The target is an OCRE domain-containing protein from Prymnesiophyceae, possibly a single domain of it.

Target sequence: MPAERCFCAAARPPAQRCIDTIYAALVDAKEAAAVATPSETFEPSLDADGKILLELGEKGQYGLEALPDGRVLLFSPLIGPRYYDWDAENEWFYDKADGHLLVELLVRELMHITSVCVNL

Starting minibinder sequence: SEEEEIDEFINALLKNLVEAFSLAYDDGDDEAERKYFDLLMKLQKMKREELRKFVKENMKEYEKLFIELEKIIEEKRAKQ

A model of the two together, with the target as the first chain:
């Protein structure tokens, strides 16, 4: 009898899944950052509250967190705080003010600031 | 080796794409920024072996692109 692995992952709110996905991509990107800009800081971490902090040294820091109301809050050193809403139909987070997607904005800014292509 | 040569070209091409993207971003050239960004994301999503095959199959196109990117970068840097 093959032992069956337990698939007890509870369904998580979309915002928490988004945070988890972004964090995993940032951890993967740290290896690429070490090659592309070896002397520069690219240090992602996840705190006890589940917030992402990405330290970039002199270039500042990014923060991302899932909010209780289901939004994602991005704190960018370039554009400050931005709120993203869940689009259940398309399954992405977007900014109601301009329609831009969280993932595209984050990848664009990080590519500009750090020259690292985060795979999201 | 042939893999080392293709990897050196790929790395140089990606470096030039990132720099051209950054220049377009700074200049507010939305069309160029989108074009370079979309290509970077397409290439980044490929595993290295897949990327080697893709670039080799389209080598003339990417050599031409590499040269065009170097010209753009040189011209923009000369304005600084």
């Amino acid at each position: 009898m093959p032992a069956e692995r337990c698939f007890c992952a509870a369904a998580r709110p979309p915002a928490q899944r988004c945070i988890d996905t972004i964090y995993a991509a940032l951890v993967d990107a740290k290896e690429a950052a070490a090659v592309a800009t070896p002397s520069e800081t690219f240090e992602p971490s996840l705190d006890a509250d589940g917030k992402i902090l990405l330290e970039l040294g002199e270039k500042g820091q990014y923060g991302l967190e899932a909010l209780p109301d289901g939004r994602v809050l991005l704190f960018s050193p370039l554009i400050g705080p931005r709120y993203y809403d869940w689009d259940a139909e398309n399954e992405w987070f977007y900014d109601k003010a301009d329609g831009h997607l969280l993932v595209e904005l984050l990848v664009r800014e990080l590519m500009h600031i750090t020259s690292v292509c985060v795979n999201l | 080796s042939e893999e080392e040569e293709i990897d050196e070209f790929i790395n140089a091409l990606l470096k030039n794409l990132v720099e051209a993207f950054s220049l377009a971003y700074d200049d507010g050239d939305d069309e160029a920024e989108r074009k370079y960004f979309d290509l970077l994301m397409k290439l980044q999503k490929m595993k290295r072996e897949e990327l080697r095959k893709f670039v080799k199959e389209n080598m003339k196109e990417y050599e031409k692109l590499f040269i065009e990117l170097e010209k753009i970068i040189e011209e923009k840097r000369a304005k600084q």

Every verdict on binding comes from a computed rating of the interface, and the structures too are predicted, not measured.

Q: What does S22L do in the binder's first helix?

A: It is predicted to be neutral. Neither the small polar serine nor the larger hydrophobic leucine gives a reliable model of the complex, so there are no contacts to compare. The starting design remains the incumbent, the best so far.

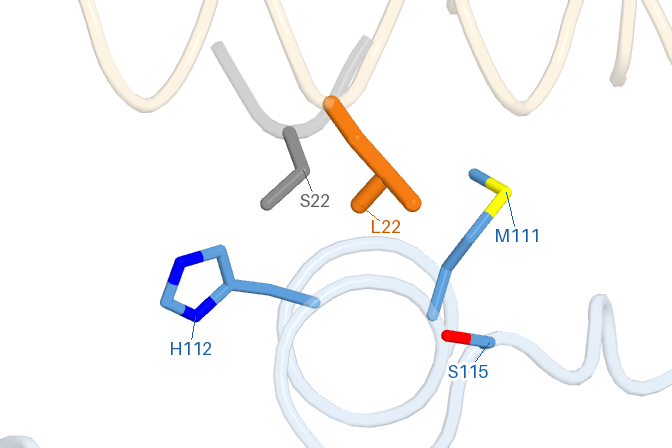
S22L near target M111, H112 and S115, with the old side chain gray, the new one orange and target residues blue. These views use one predicted model apiece and draw its polar contacts as dashes; only those that persist from model to model count as bonds in the text.

Q: How does L40A fare in the binder's second helix?

A: It outperforms the starting design in silico and becomes the incumbent. The binder now settles into a defined position, with A40 just grazing target M111. Alanine offers little contact itself, so the likely benefit is that removing leucine's bulk lets the surfaces meet.

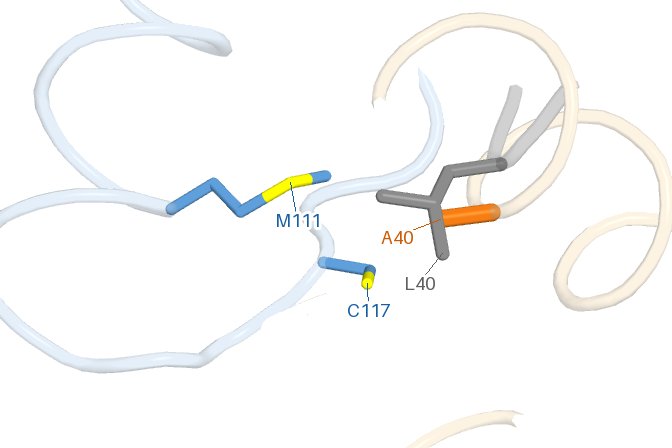
L40A with target M111 and C117.

Q: What follows from F21A in the first helix?

A: The variant scores far below the incumbent. The binder's F21 ring rests against R108, M111 and H112 on a target helix. Alanine cannot cover that surface, and the model no longer places the binder with confidence, which suggests that the ring is an anchor.

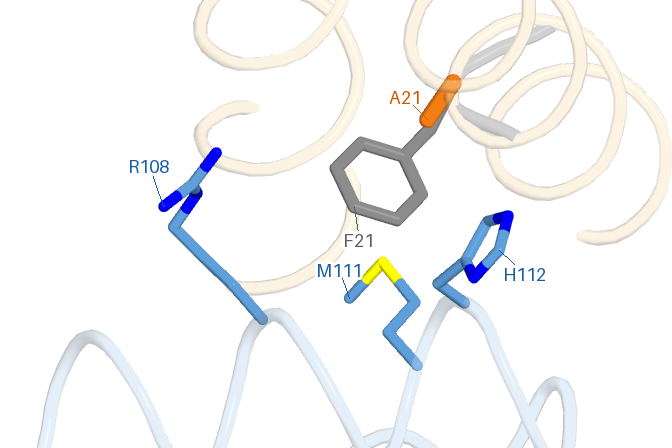
F21A laid onto the earlier design's pose, with target R108, M111 and H112.

Q: How does Q44N, in the second helix, compare?

A: It outperforms the incumbent by a wide margin in silico and is carried forward. Glutamine lies against C117 in a target loop. Asparagine keeps that contact and adds a hydrogen bond to target N119. Being one carbon shorter, it probably holds its amide at a better distance from the loop.

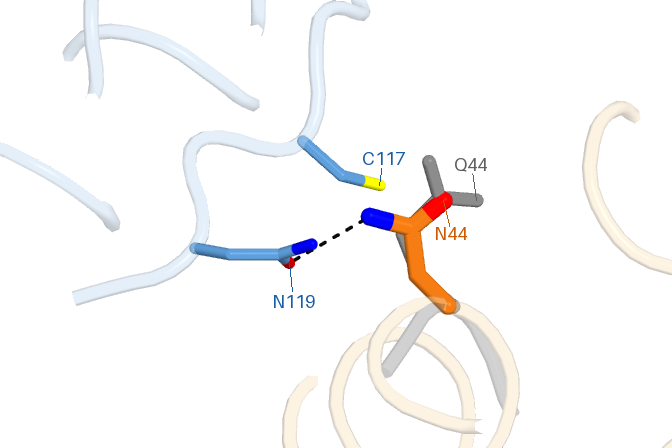
Q44N with target C117 and N119.

Q: What is the effect of L14K in the first helix?

A: The prediction is neutral, and the mutation is not kept. Neither leucine nor lysine touches the target consistently. Elsewhere, the salt bridge from binder R34 to target E104 disappears at no evident cost, a hint that this pair is dispensable.

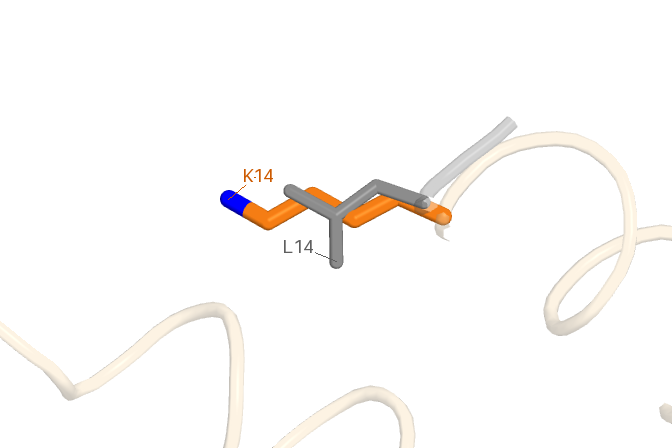
L14K, with no target residue close enough to be drawn.

Q: What happens with F21L?

A: It is predicted to be strongly deleterious. The incumbent's F21 presses on target M111 and H112, whereas the leucine variant has no dependable docking position. Taken with F21A, this implies that hydrophobicity alone is insufficient and that the site prefers a broad, flat ring.

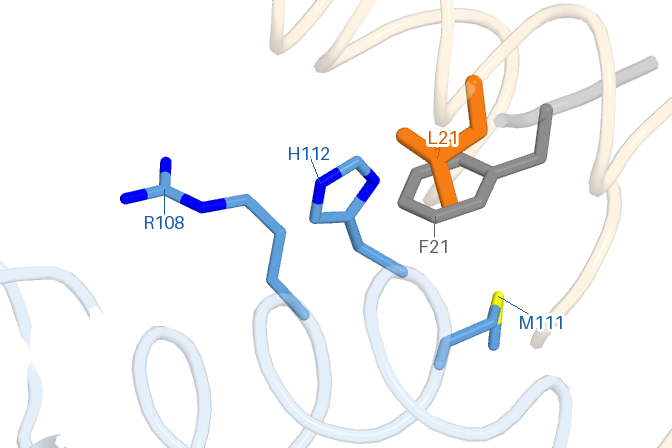
F21L with target R108, M111 and H112.

Q: How does K45H, in the second helix, affect the design?

A: It underperforms the incumbent in silico. Lysine lies against target N119 and hydrogen-bonds to the backbone of L120, the last residue of the target sequence. Histidine keeps that bond, adds one to N119 and leans on L120, so the contacts do not explain the decline. Losing lysine's reach or positive charge may be responsible.

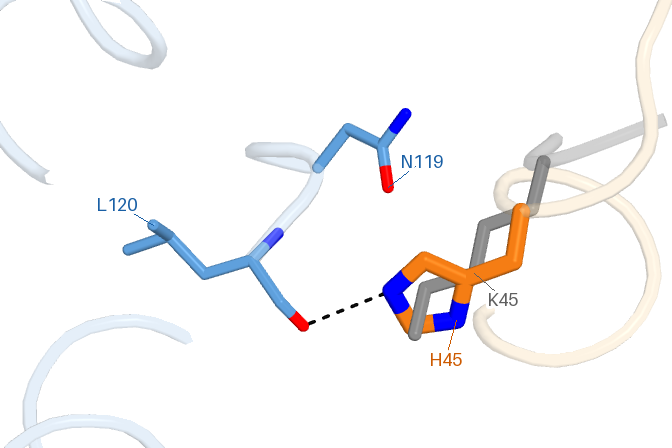
K45H with target N119 and L120.

Q: What does D26E change in the first helix?

A: The variant scores level with the incumbent and is set aside. Aspartate hydrogen-bonds to target H112. The longer glutamate simply rests against that histidine, while binder S22 gains a hydrogen bond to it. One polar contact may be standing in for the other.

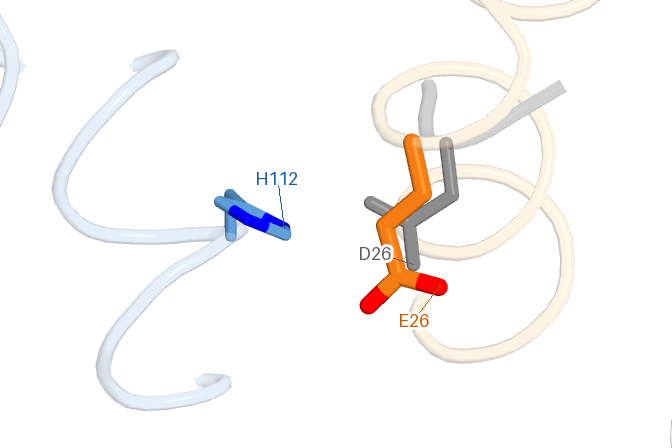
D26E with target H112.

Q: How does F66H fare in the binder's third helix?

A: This step is predicted to be neutral, so F66 stays. Neither ring has a lasting contact with the target, which probably explains why a more polar one makes little difference.

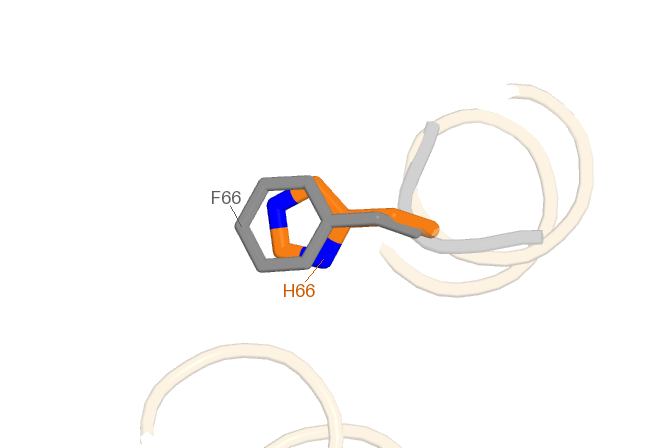
F66H, with no target residue close enough to be drawn.

Q: What comes of N44T?

A: It ties with the incumbent in silico, and asparagine is retained. Like asparagine, threonine touches target C117. It also lies against N119 and hydrogen-bonds to it through its own backbone. Elsewhere, binder Y25 meets target R108, and A40 replaces M41 against target M111. Position 44 appears to accept more than one compact, uncharged polar residue.

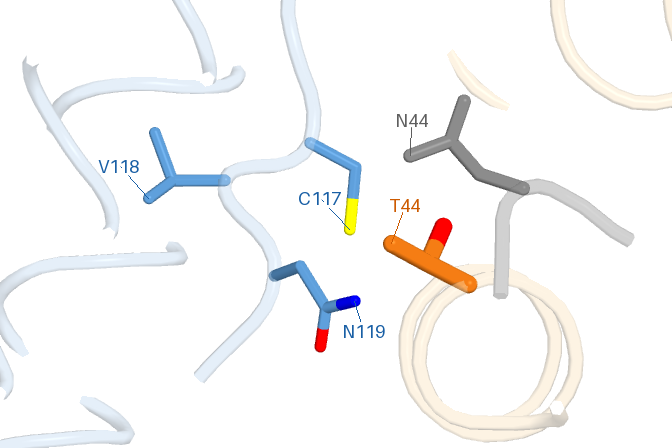
N44T with target C117, V118 and N119.

Q: What is the result of M41R in the second helix?

A: It is predicted to be beneficial, and the variant becomes the incumbent. Methionine sits against target V107 and M111. Arginine gives up M111, keeps V107 and hydrogen-bonds to the backbone of L120. Its long stem and charged tip plausibly suit a spot where a hydrophobic patch borders exposed backbone.

Other contacts shift too: binder Y25 settles on target R108, and binder F37 on target E104. Binder D38 also comes close to E104, a pairing of like charges that does not cancel the gain.

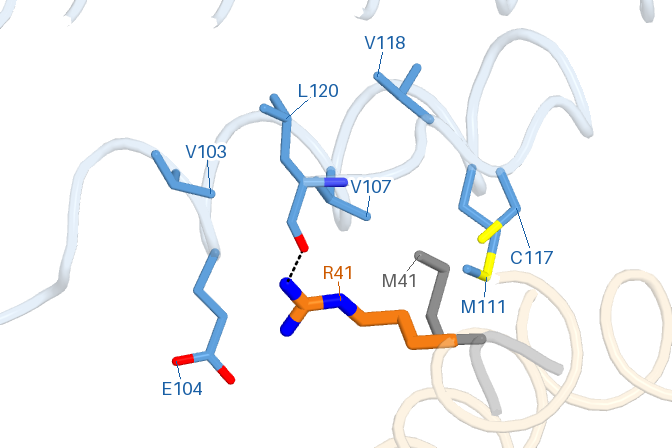
M41R with target V103, E104, V107, M111, C117, V118 and L120.

Q: What does E33R do in the second helix?

A: It underperforms the incumbent severely in silico. Binder E33 forms a salt bridge with target R108, and with arginine there the complex can no longer be modelled reliably. The swap removes an attraction and would presumably bring two positive charges together.

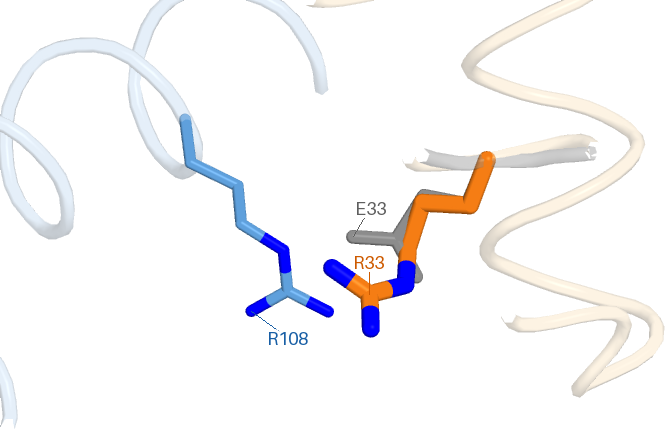
E33R laid onto the earlier design's pose, with target R108.

Q: How does E33Y compare?

A: It scores far below the incumbent, again without a well-defined complex. Tyrosine can hydrogen-bond or stack against arginine, but it cannot reproduce glutamate's salt bridge to target R108. Because it is uncharged, repulsion cannot be the whole explanation at this position.

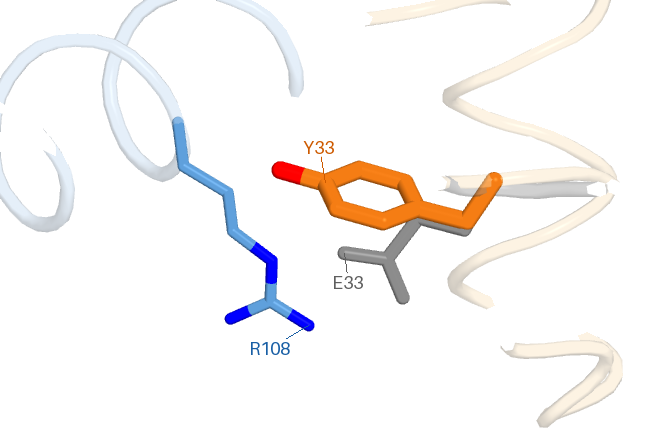
E33Y laid onto the earlier design's pose, with target R108.

Q: What follows from K45R?

A: The mutation is predicted to be neutral and is not adopted. Lysine's hydrogen bond to the backbone of target L120 gives way to arginine resting against that residue, and binder R41 loses touch with target V107. Since histidine kept the bond and fared worse, a long, positive side chain may matter more here than the bond itself.

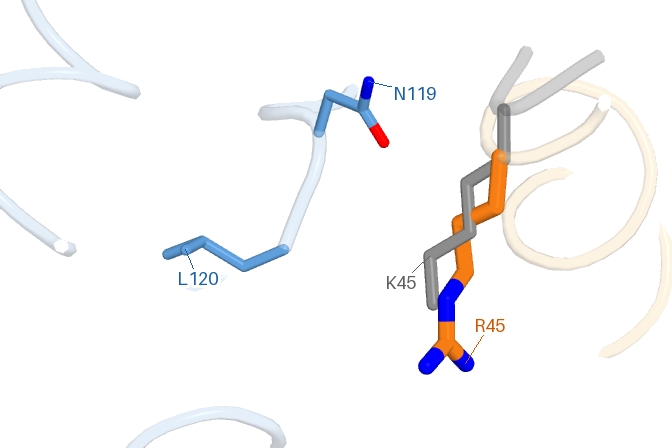
K45R with target N119 and L120.

Q: What happens with F37K in the second helix?

A: The predicted effect is strongly deleterious. Binder F37 spreads across target E104, V107, R108 and M111. Lysine still touches R108 and M111 and forms a salt bridge with E104, but it leaves V107.

Around it, binder R41 gains a salt bridge to E104 as R34 loses one, binder E33 lies against R108, and binder A40 parts from M111. The new charge pairs apparently cannot make up for a broad hydrophobic ring at the centre of the interface.

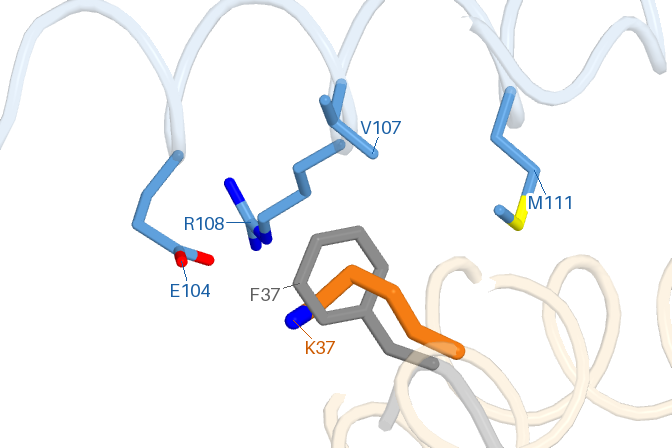
F37K with target E104, V107, R108 and M111.

Q: What is the effect of E33F?

A: The variant scores far below the incumbent. Phenylalanine has no charge to pair with target R108, and the binder's placement becomes uncertain. Arginine, tyrosine and phenylalanine all lack glutamate's negative charge, so the lost salt bridge is the likeliest shared cause, though all three are also bulkier.

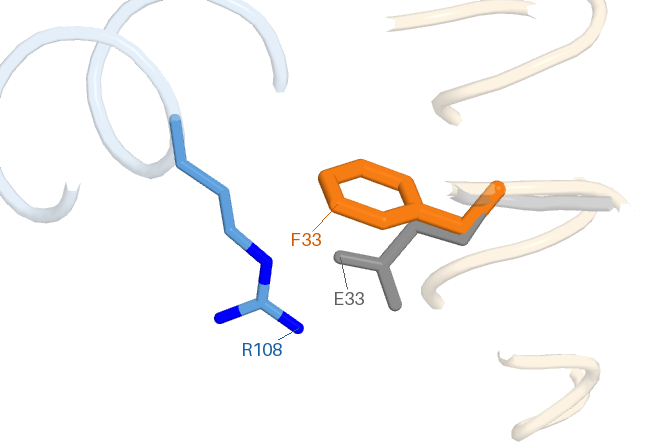
E33F laid onto the earlier design's pose, with target R108.

Q: How does N44D fare?

A: It underperforms the incumbent in silico. In the incumbent, binder N44 touches target C117 and hydrogen-bonds to its backbone. Aspartate keeps the contact but loses the bond, while binder Y25 and R41 come away from target R108 and V107, respectively. Although similar in shape, aspartate is charged and lacks the side-chain hydrogen-bond donor that asparagine and threonine offer, which may account for the drop.

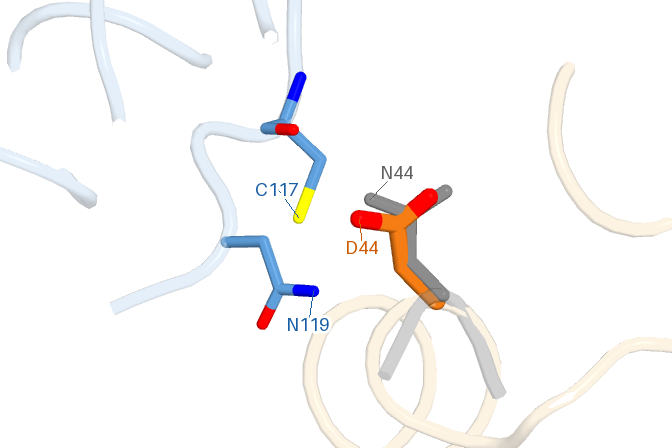
N44D with target C117 and N119.

The best design overall carries L40A+M41R+Q44N. It scores far above the starting design, and its interface is predicted with confidence.

Final sequence: SEEEEIDEFINALLKNLVEAFSLAYDDGDDEAERKYFDLARKLNKMKREELRKFVKENMKEYEKLFIELEKIIEEKRAKQ

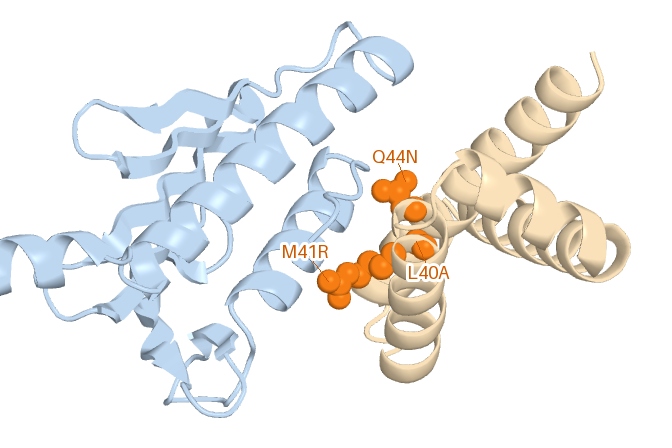
The whole final complex, with the target pale blue, the binder pale orange and the side chains that differ from the start as orange spheres.

Q: What does this target want from a binder?

A: The predictions favor aromatic rings at binder positions 21 and 37, covering the target helix from E104 to H112, and glutamate at 33, paired with target R108. Binder V18, against target M111 and S115, and Y25, against R108 and H112, extend the packing, although neither is tested by mutation.

Along the binder's second helix, the models prefer a small residue at 40 beside target M111, and arginine at 41 reaching from V107 to the L120 backbone. Facing the target loop from C117 to L120, they favor a compact, uncharged polar residue at 44 (asparagine or threonine) and a long, positive one at 45 (lysine or arginine). Position 26 accepts either acidic residue, and positions 14 and 66, away from the target, tolerate the mutations tried.

The predictions argue most strongly against shrinking F21, putting lysine at 37, or replacing E33 with a positive or aromatic residue. They also disfavor leucine at 40, glutamine or aspartate at 44, and histidine at 45. An added hydrogen bond or salt bridge does not by itself improve predicted binding.